# Tuning a helical minibinder against a bacterial HEPN domain-containing protein

The surface this binder covers on a bacterial HEPN domain-containing protein is mostly helical, with neighboring loops completing the site. It mixes exposed hydrophobic side chains with glutamines and several acidic residues. The 67-residue minibinder lays its first helix across this patch and also reaches it from its third.

Target sequence: MGGNLITGRGQAAYRLELARGFLEEARQDKVLERWRSAVDGAQLAVENAGKAALALAGQIGRTHNPATQLRRLIGEERFDPAYSEKLERLAELAELLGPDIHVQTDYGDEVEGRTPWELFDEADAGQALVVAEEAVSLANQLISKESHEQ

Starting binder sequence: DTLYLLLFAIKARALSAERALAQAGSPEERERIREEGKAALRDVLEASGGNPEVRAKYDAYVARIER

This is the structural model for those sequences.
């Protein structure tokens, strides 16, 4: 019943709002020199940015890996071709900062015996934020282009 | 893409492959994961134009995956 009244645009906007929230928290964690937490929050921002794009195609799943679904839908030509470059880039970013990074912020590098706090440093946090900022920006651009105000 | 992005990418893909290997249930699944992981790392190395720092990380992570 309720699902029939939820538009892909409404879900996309909600996911974008979540992505922005996680990105802001990750920025604050980096300022506080909490590198692991900044990487973790950046990953959540990217995940929600990817889900925002999936919602535009009507795909609202419980995936922690939106890159796989994005690439599938791009390959099936389920998106307007005008969006292809942005969607491919967003999928790439979601692969770069994928769910195994999120899990790795809990476990570290057990092969080398490094804790999560040893594994992730300032450079990692900075790069994760760069990825997350681009992903959120792409999601915002995709949502804005779907509006008829173009 | 910046060098930092490529170094981050190769690390992320390597950790993903190693986690998948830890959860694999058969020799056939492990071999498939190794080959897919190495291909994913090779893609980053190729995107870097064979940059020496990226290659060093590639070699180190391939060695870990091949363990």
């Amino acid at each position: 019943m309720g699902g029939n009244l939820i538009t892909g645009r409404g879900q996309a906007a909600y996911r974008l709002e979540l992505a922005r929230g996680f990105l802001e928290e990750a920025r604050q964690d980096k300022v506080l020199e909490r590198w692991r937490s900044a990487v973790d929050g950046a990953q959540l921002a990217v995940e929600n940015a990817g889900k925002a794009a999936l919602a535009l195609a009507g795909q609202i799943g419980r995936t922690h890996n939106p890159a796989t679904q994005l690439r599938r839908l791009i390959g099936e030509e389920r998106f307007d071709p005008a969006y292809s470059e942005k969607l491919e880039r967003l999928a790439e970013l979601a692969e770069l900062l994928g769910p195994d990074i999120h899990v790795q912020t809990d476990y570290g590098d057990e092969v080398e015996g490094r804790t999560p706090w040893e594994l992730f440093d300032e450079a990692d946090a900075g790069q994760a934020l760069v990825v997350a900022e681009e992903a959120v920006s792409l999601a915002n651009q995709l949502i804005s282009k779907e509006s008829h105000e173009q | 893409d910046t060098l930092y992005l490529l170094l981050f990418a190769i690390k992320a893909r390597a950790l993903s492959a190693e986690r998948a290997l830890a959860q694999a249930g058969s020799p056939e699944e492990r071999e498939r994961i190794r080959e897919e992981g190495k291909a994913a790392l090779r893609d980053v190395l190729e995107a870097s134009g064979g940059n020496p720092e990226v290659r060093a990380k590639y070699d180190a992570y391939v060695a870990r995956i091949e363990r």

All structures and binding effects described here come from computation rather than experiment. Each round makes one or more substitutions in the running best, which is initially the starting binder.

## Round 1: F8V

Binder F8, on the first helix, rests against target L97, D124, Q127 and A128. Shrinking it to valine is strongly disfavored by the calculation. The variant has no reliable modelled pose, but valine is probably too short to fill the ring's space.

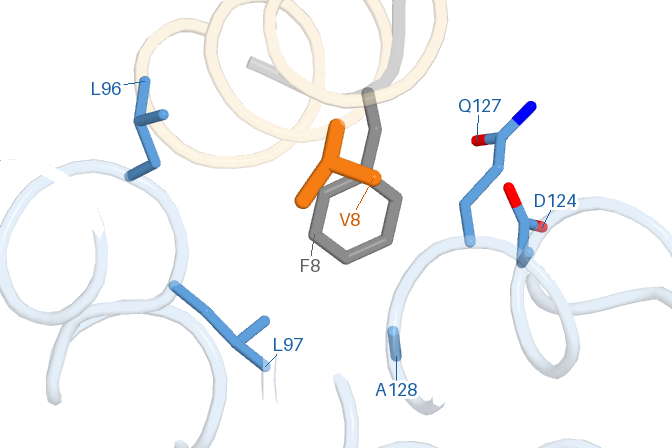
F8V near target L97, D124, Q127 and A128, with the old side chain gray, the new one orange and target residues blue. The close-ups each come from a single predicted structure, whose polar contacts are dashed; a bond that most other predictions lack is treated as absent in the text.

## Round 2: F8Y

This substitution adds a hydroxyl to the same ring, beside target L97 and A128. The calculation disfavors it, so F8 stays. No dependable pose emerges, though a plausible reading is that the site accommodates a polar tip poorly.

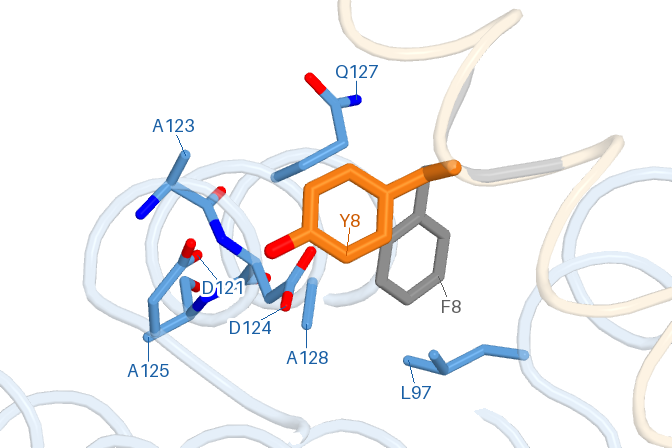
F8Y laid onto the earlier design's pose, near target L97, D124, Q127 and A128.

## Round 3: F8N/A9T

Asparagine replaces the binder's F8 ring, while threonine replaces A9, which grazes target L96. The pair is disfavored and is dropped. Its placement is uncertain; losing the ring is a likely cost, but the effect of A9T cannot be separated.

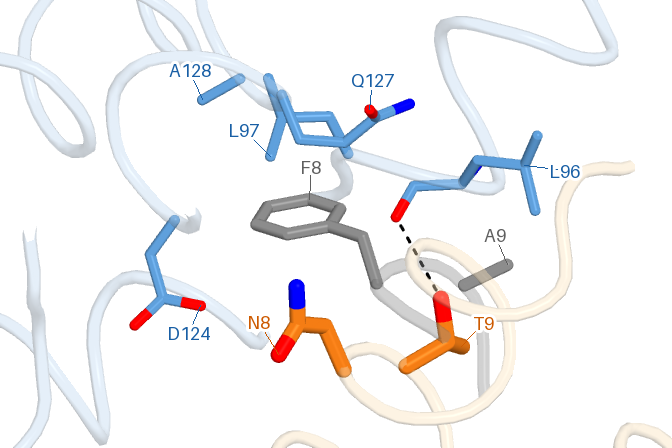
F8N/A9T with target L96, L97, D124, Q127 and A128.

## Round 4: L5K

Binder L5, early in the first helix, leans on target L96. Lysine here is disfavored, leaving the starting binder as the running best. The complex cannot be modelled with confidence, but a charged side chain is presumably a poorer partner for the target's leucine.

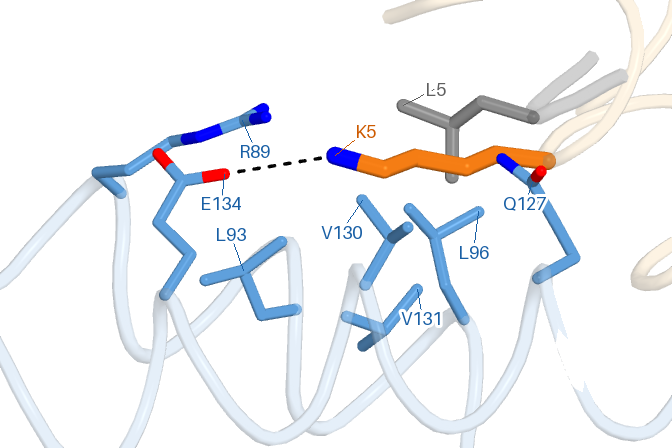
L5K with target R89, L96, Q127 and V131.

## Round 5: A12L

Leucine replaces the small binder A12, which meets target I101 from the middle of the first helix. The calculation favors the change, and A12L joins the running best. L12 still contacts I101, so the gain probably comes from filling the same hydrophobic space more fully.

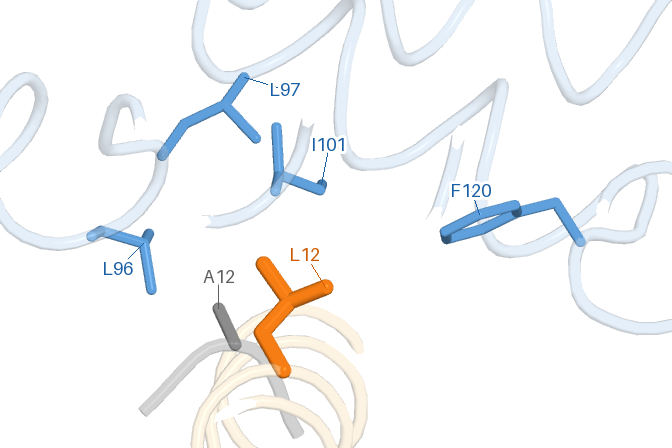
A12L with target L96, L97, I101 and F120.

## Round 6: L5V/R19F

Binder L5 now touches target L96 and hydrogen-bonds through its backbone to Q127, while binder R19, farther along the helix, lies against target V103. Swapping them for valine and phenylalanine is strongly disfavored, and neither is kept. Without a trustworthy pose or separate tests, the loss cannot be assigned to either.

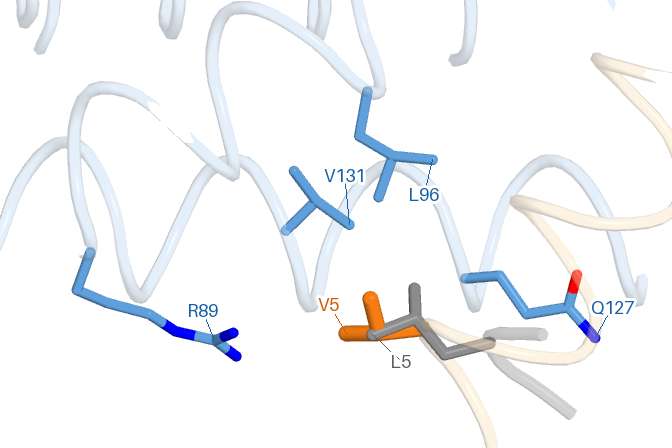
L5V with target R89, L96, Q127 and V131.

## Round 7: E18Y

Binder E18, on the first helix, holds its negative charge close to that of target D109. Tyrosine in its place is strongly favored by the calculation and is carried forward.

Y18 only brushes D109, while binder F8 and L12 both gain contact with target L96. Relief of charge repulsion is a likely contributor, perhaps along with a better seating of the helix.

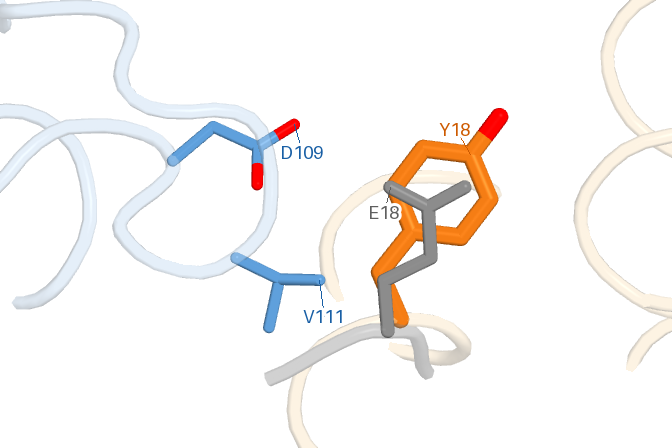
E18Y with target D109 and V111.

## Round 8: L5Q

Glutamine takes the place of binder L5, the partner of target L96 and Q127. This is disfavored, so leucine remains. Q5 makes only glancing contact with Q127, binder F8 loses target L96 and L97, and binder D1 loses its salt bridge to target R89. The leucine may help seat this whole end of the helix.

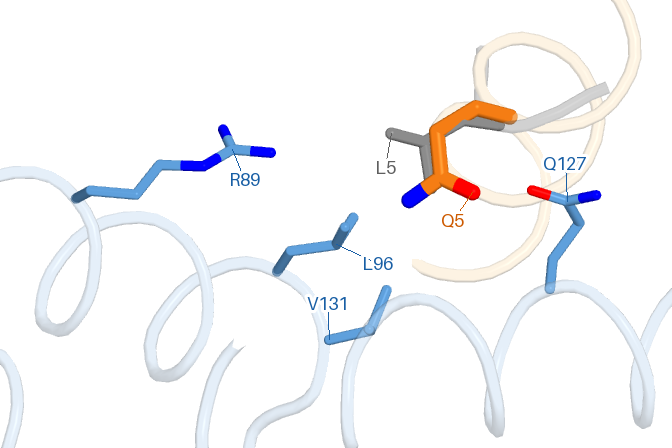
L5Q with target R89, L96, Q127 and V131.

## Round 9: L5S

The same leucine, lying against target L96, becomes a small polar serine. The calculation disfavors this substitution too, and it is discarded. S5 just skims target Q127, and binder F8 and A9 lose contact with L96. Together with lysine and glutamine, serine points to a preference for hydrophobic bulk here.

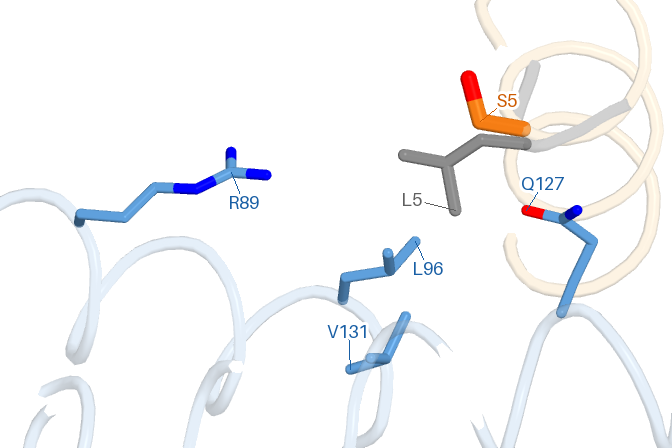
L5S with target R89, L96, Q127 and V131.

## Round 10: L15T/R64N

Binder L15 nestles among target Q104, L119 and F120. Binder R64, on the third helix, forms a salt bridge with target D109 and touches E112. Changing them to threonine and asparagine is strongly disfavored, and the running best stands. No reliable pose is available, but reduced hydrophobic contact and the missing positive charge could both contribute.

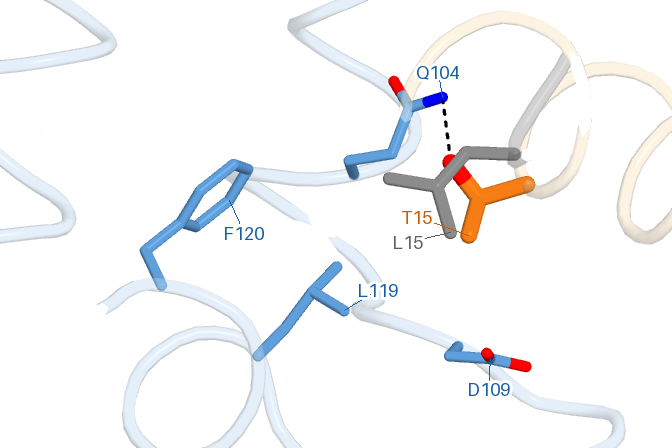
L15T with target Q104, D109, L119 and F120.

## Round 11: D1L/F8V

At the binder's N-terminus, D1 pairs with target R89 but sits near the like-charged E92, while binder F8 contacts target L96, L97, D124, Q127 and A128. The calculation strongly disfavors leucine and valine at these positions, so both are dropped.

L1 reaches target V130 and E134, V8 keeps only Q127, and nearby binder contacts rearrange. Round 1 suggests that F8V could account for the loss, leaving the effect of D1L unknown.

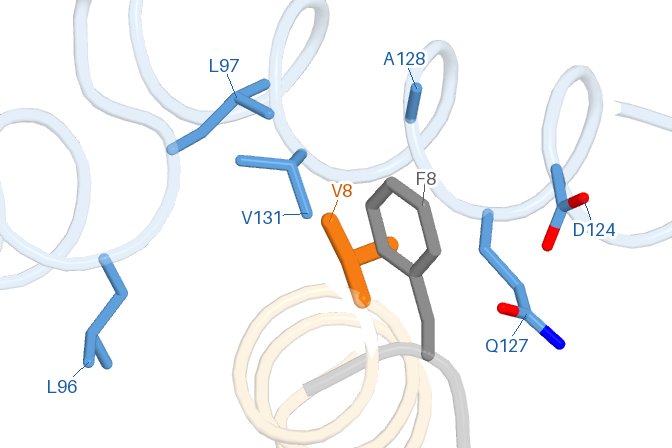
F8V with target L96, L97, D124, Q127 and A128.

## Round 12: Y18Q

Binder Y18, in light contact with target D109, becomes glutamine. The variant is disfavored, and tyrosine is retained. Q18 settles against target V111, while binder A9 loses target L96. Since glutamine is also neutral, charge removal seems not to be tyrosine's whole advantage, though the contacts do not show what the ring adds.

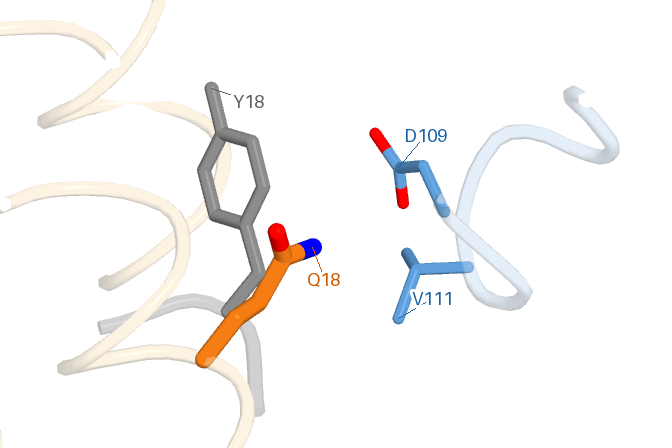
Y18Q with target D109 and V111.

## Round 13: Y4P/L15Y

Proline replaces binder Y4, which touches target Q127, and tyrosine replaces binder L15, beside target Q104, L119 and F120. Favored by the calculation, the pair enters the running best.

P4 still meets Q127. Y15 keeps Q104 and L119, gives up F120 and hydrogen-bonds to target D109. Binder R19 gains contact with target D100 and a hydrogen bond to Q104, while the salt bridge to target R89 and some contact with L96 disappear. Proline is often tolerated at a helix's start, and a hydroxyl suits an acidic neighbor, but neither substitution can be credited alone.

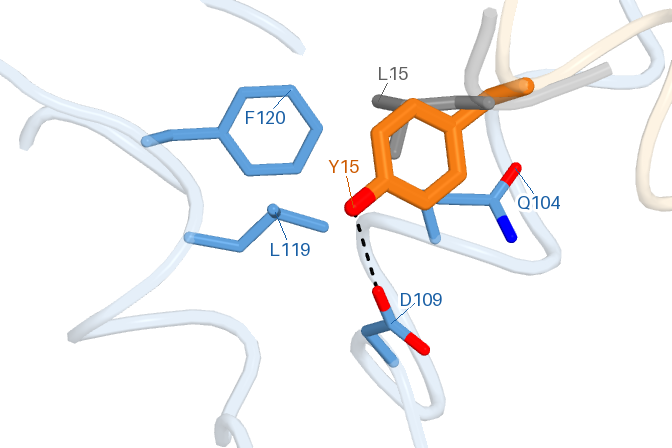
L15Y with target Q104, D109, L119 and F120.

## Round 14: K11Y/R64H

Binder K11 forms a salt bridge with target D124 and a hydrogen bond to the backbone of L119, while binder R64 pairs with target D109 and touches V111. Substituting tyrosine and histidine is strongly disfavored, so both basic residues stay. The binding geometry is unresolved, but removing positive charges that face acidic residues is a likely cause.

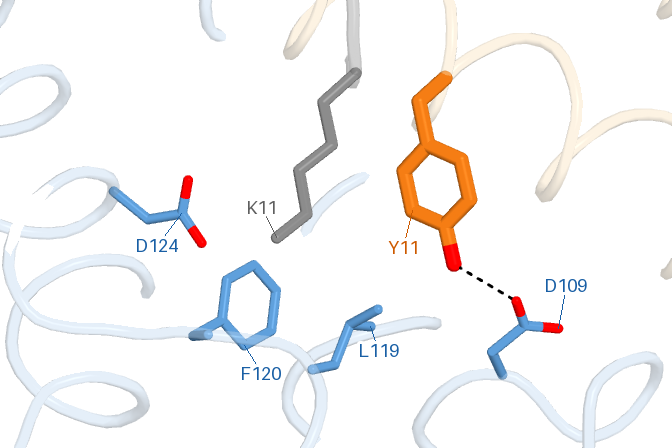
K11Y with target D109, L119, F120 and D124.

## Round 15: L5Q/Y15T

Binder L5, now engaging target Q127 through a backbone hydrogen bond, becomes glutamine, and binder Y15, against target Q104, D109 and L119, becomes threonine. The calculation strongly disfavors the combination, and it is set aside.

Q5 touches target L96, T15 retains only Q104, and binder R19 loses its hydrogen bond. Threonine probably leaves its site underfilled, although L5Q was already costly alone.

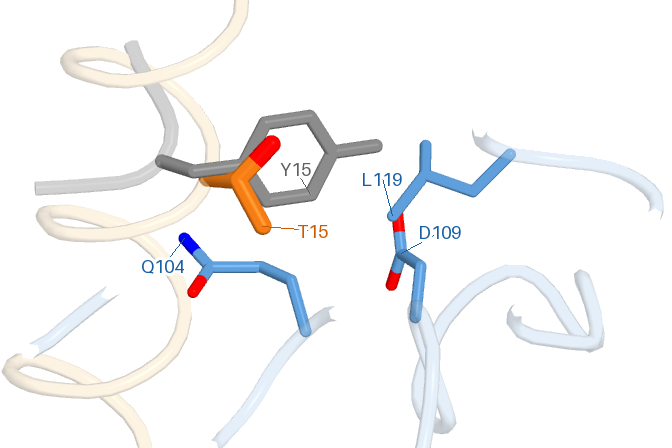
Y15T with target Q104, D109 and L119.

## Round 16: Y15L/G50Y

Binder Y15, hydrogen-bonded to target D109, returns to leucine, and G50, in a binder loop with no persistent target contact, becomes tyrosine. The calculation is essentially indifferent, and the running best is unchanged.

L15 contacts target Q104, L119 and F120 and makes a backbone hydrogen bond to Q104, while Y50 finds no steady partner. Leucine and tyrosine thus appear comparable at position 15, unless G50Y masks a difference.

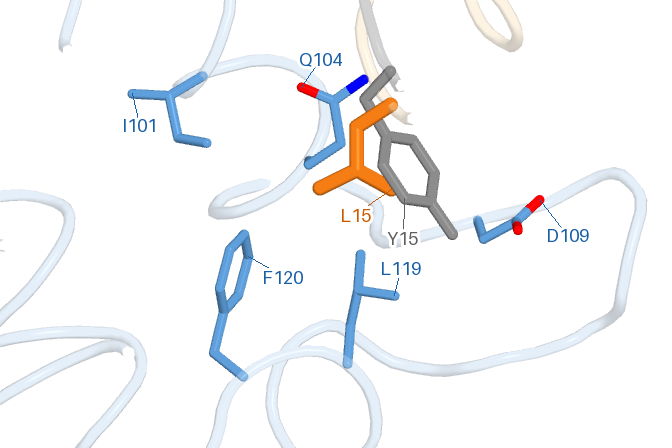
Y15L with target Q104, D109, L119 and F120.

## Round 17: R64M

Methionine, long but uncharged, replaces binder R64, the partner of target D109 and V111. This is strongly disfavored by the calculation, and arginine stays. M64 has no lasting target contact, and binder Y15 and R19 lose their hydrogen bonds. The salt bridge likely anchors the third helix and steadies the surrounding polar contacts.

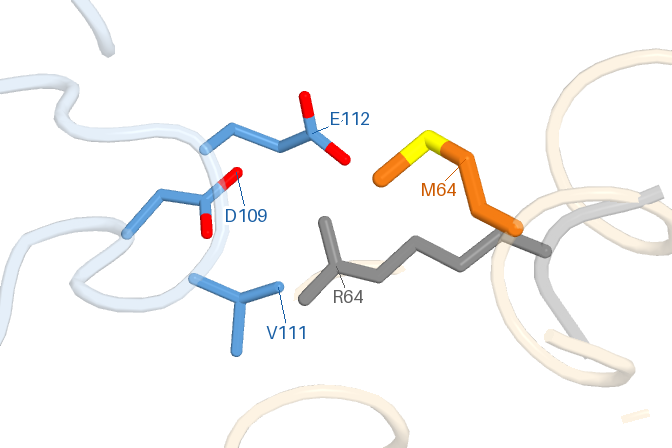
R64M with target D109, V111 and E112.

## What this target wants from a binder

The best design overall carries Y4P/A12L/L15Y/E18Y. The calculation strongly favors it over the start, and its interface is predicted with confidence.

Final binder sequence: DTLPLLLFAIKLRAYSAYRALAQAGSPEERERIREEGKAALRDVLEASGGNPEVRAKYDAYVARIER

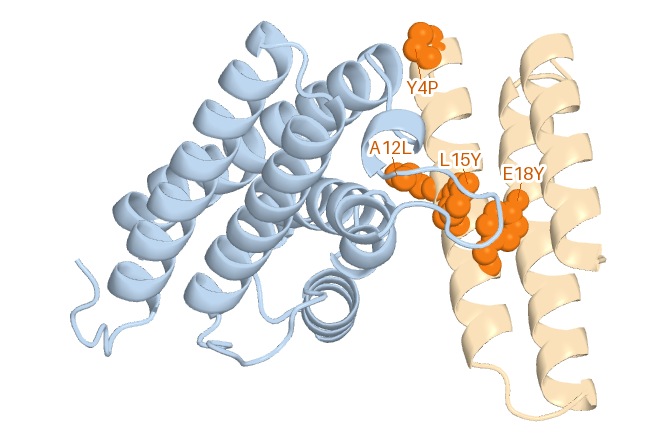
The final complex, with the target pale blue, the binder pale orange and side chains that differ from the start as orange spheres.

The predictions favor a hydrophobic stripe along the binder's first helix: leucine at 5, phenylalanine at 8 against target Q127 and A128, and leucine at 12 against target L96, L97 and I101. Position 15 suits a large side chain, either tyrosine or leucine, and proline is accommodated at 4.

Around that stripe, they favor respecting the target's negative charge. Binder R64 pairs with target D109, and tyrosine at 18 is preferred to glutamate or glutamine. Binder K11, opposite target D124, also looks worth keeping, although it is never changed alone.

For predicted binding, the things to avoid are shrinking or hydroxylating binder F8, polar side chains at 5, an acid at 18, loss of the positive charge at 64 and, more tentatively, threonine at 15.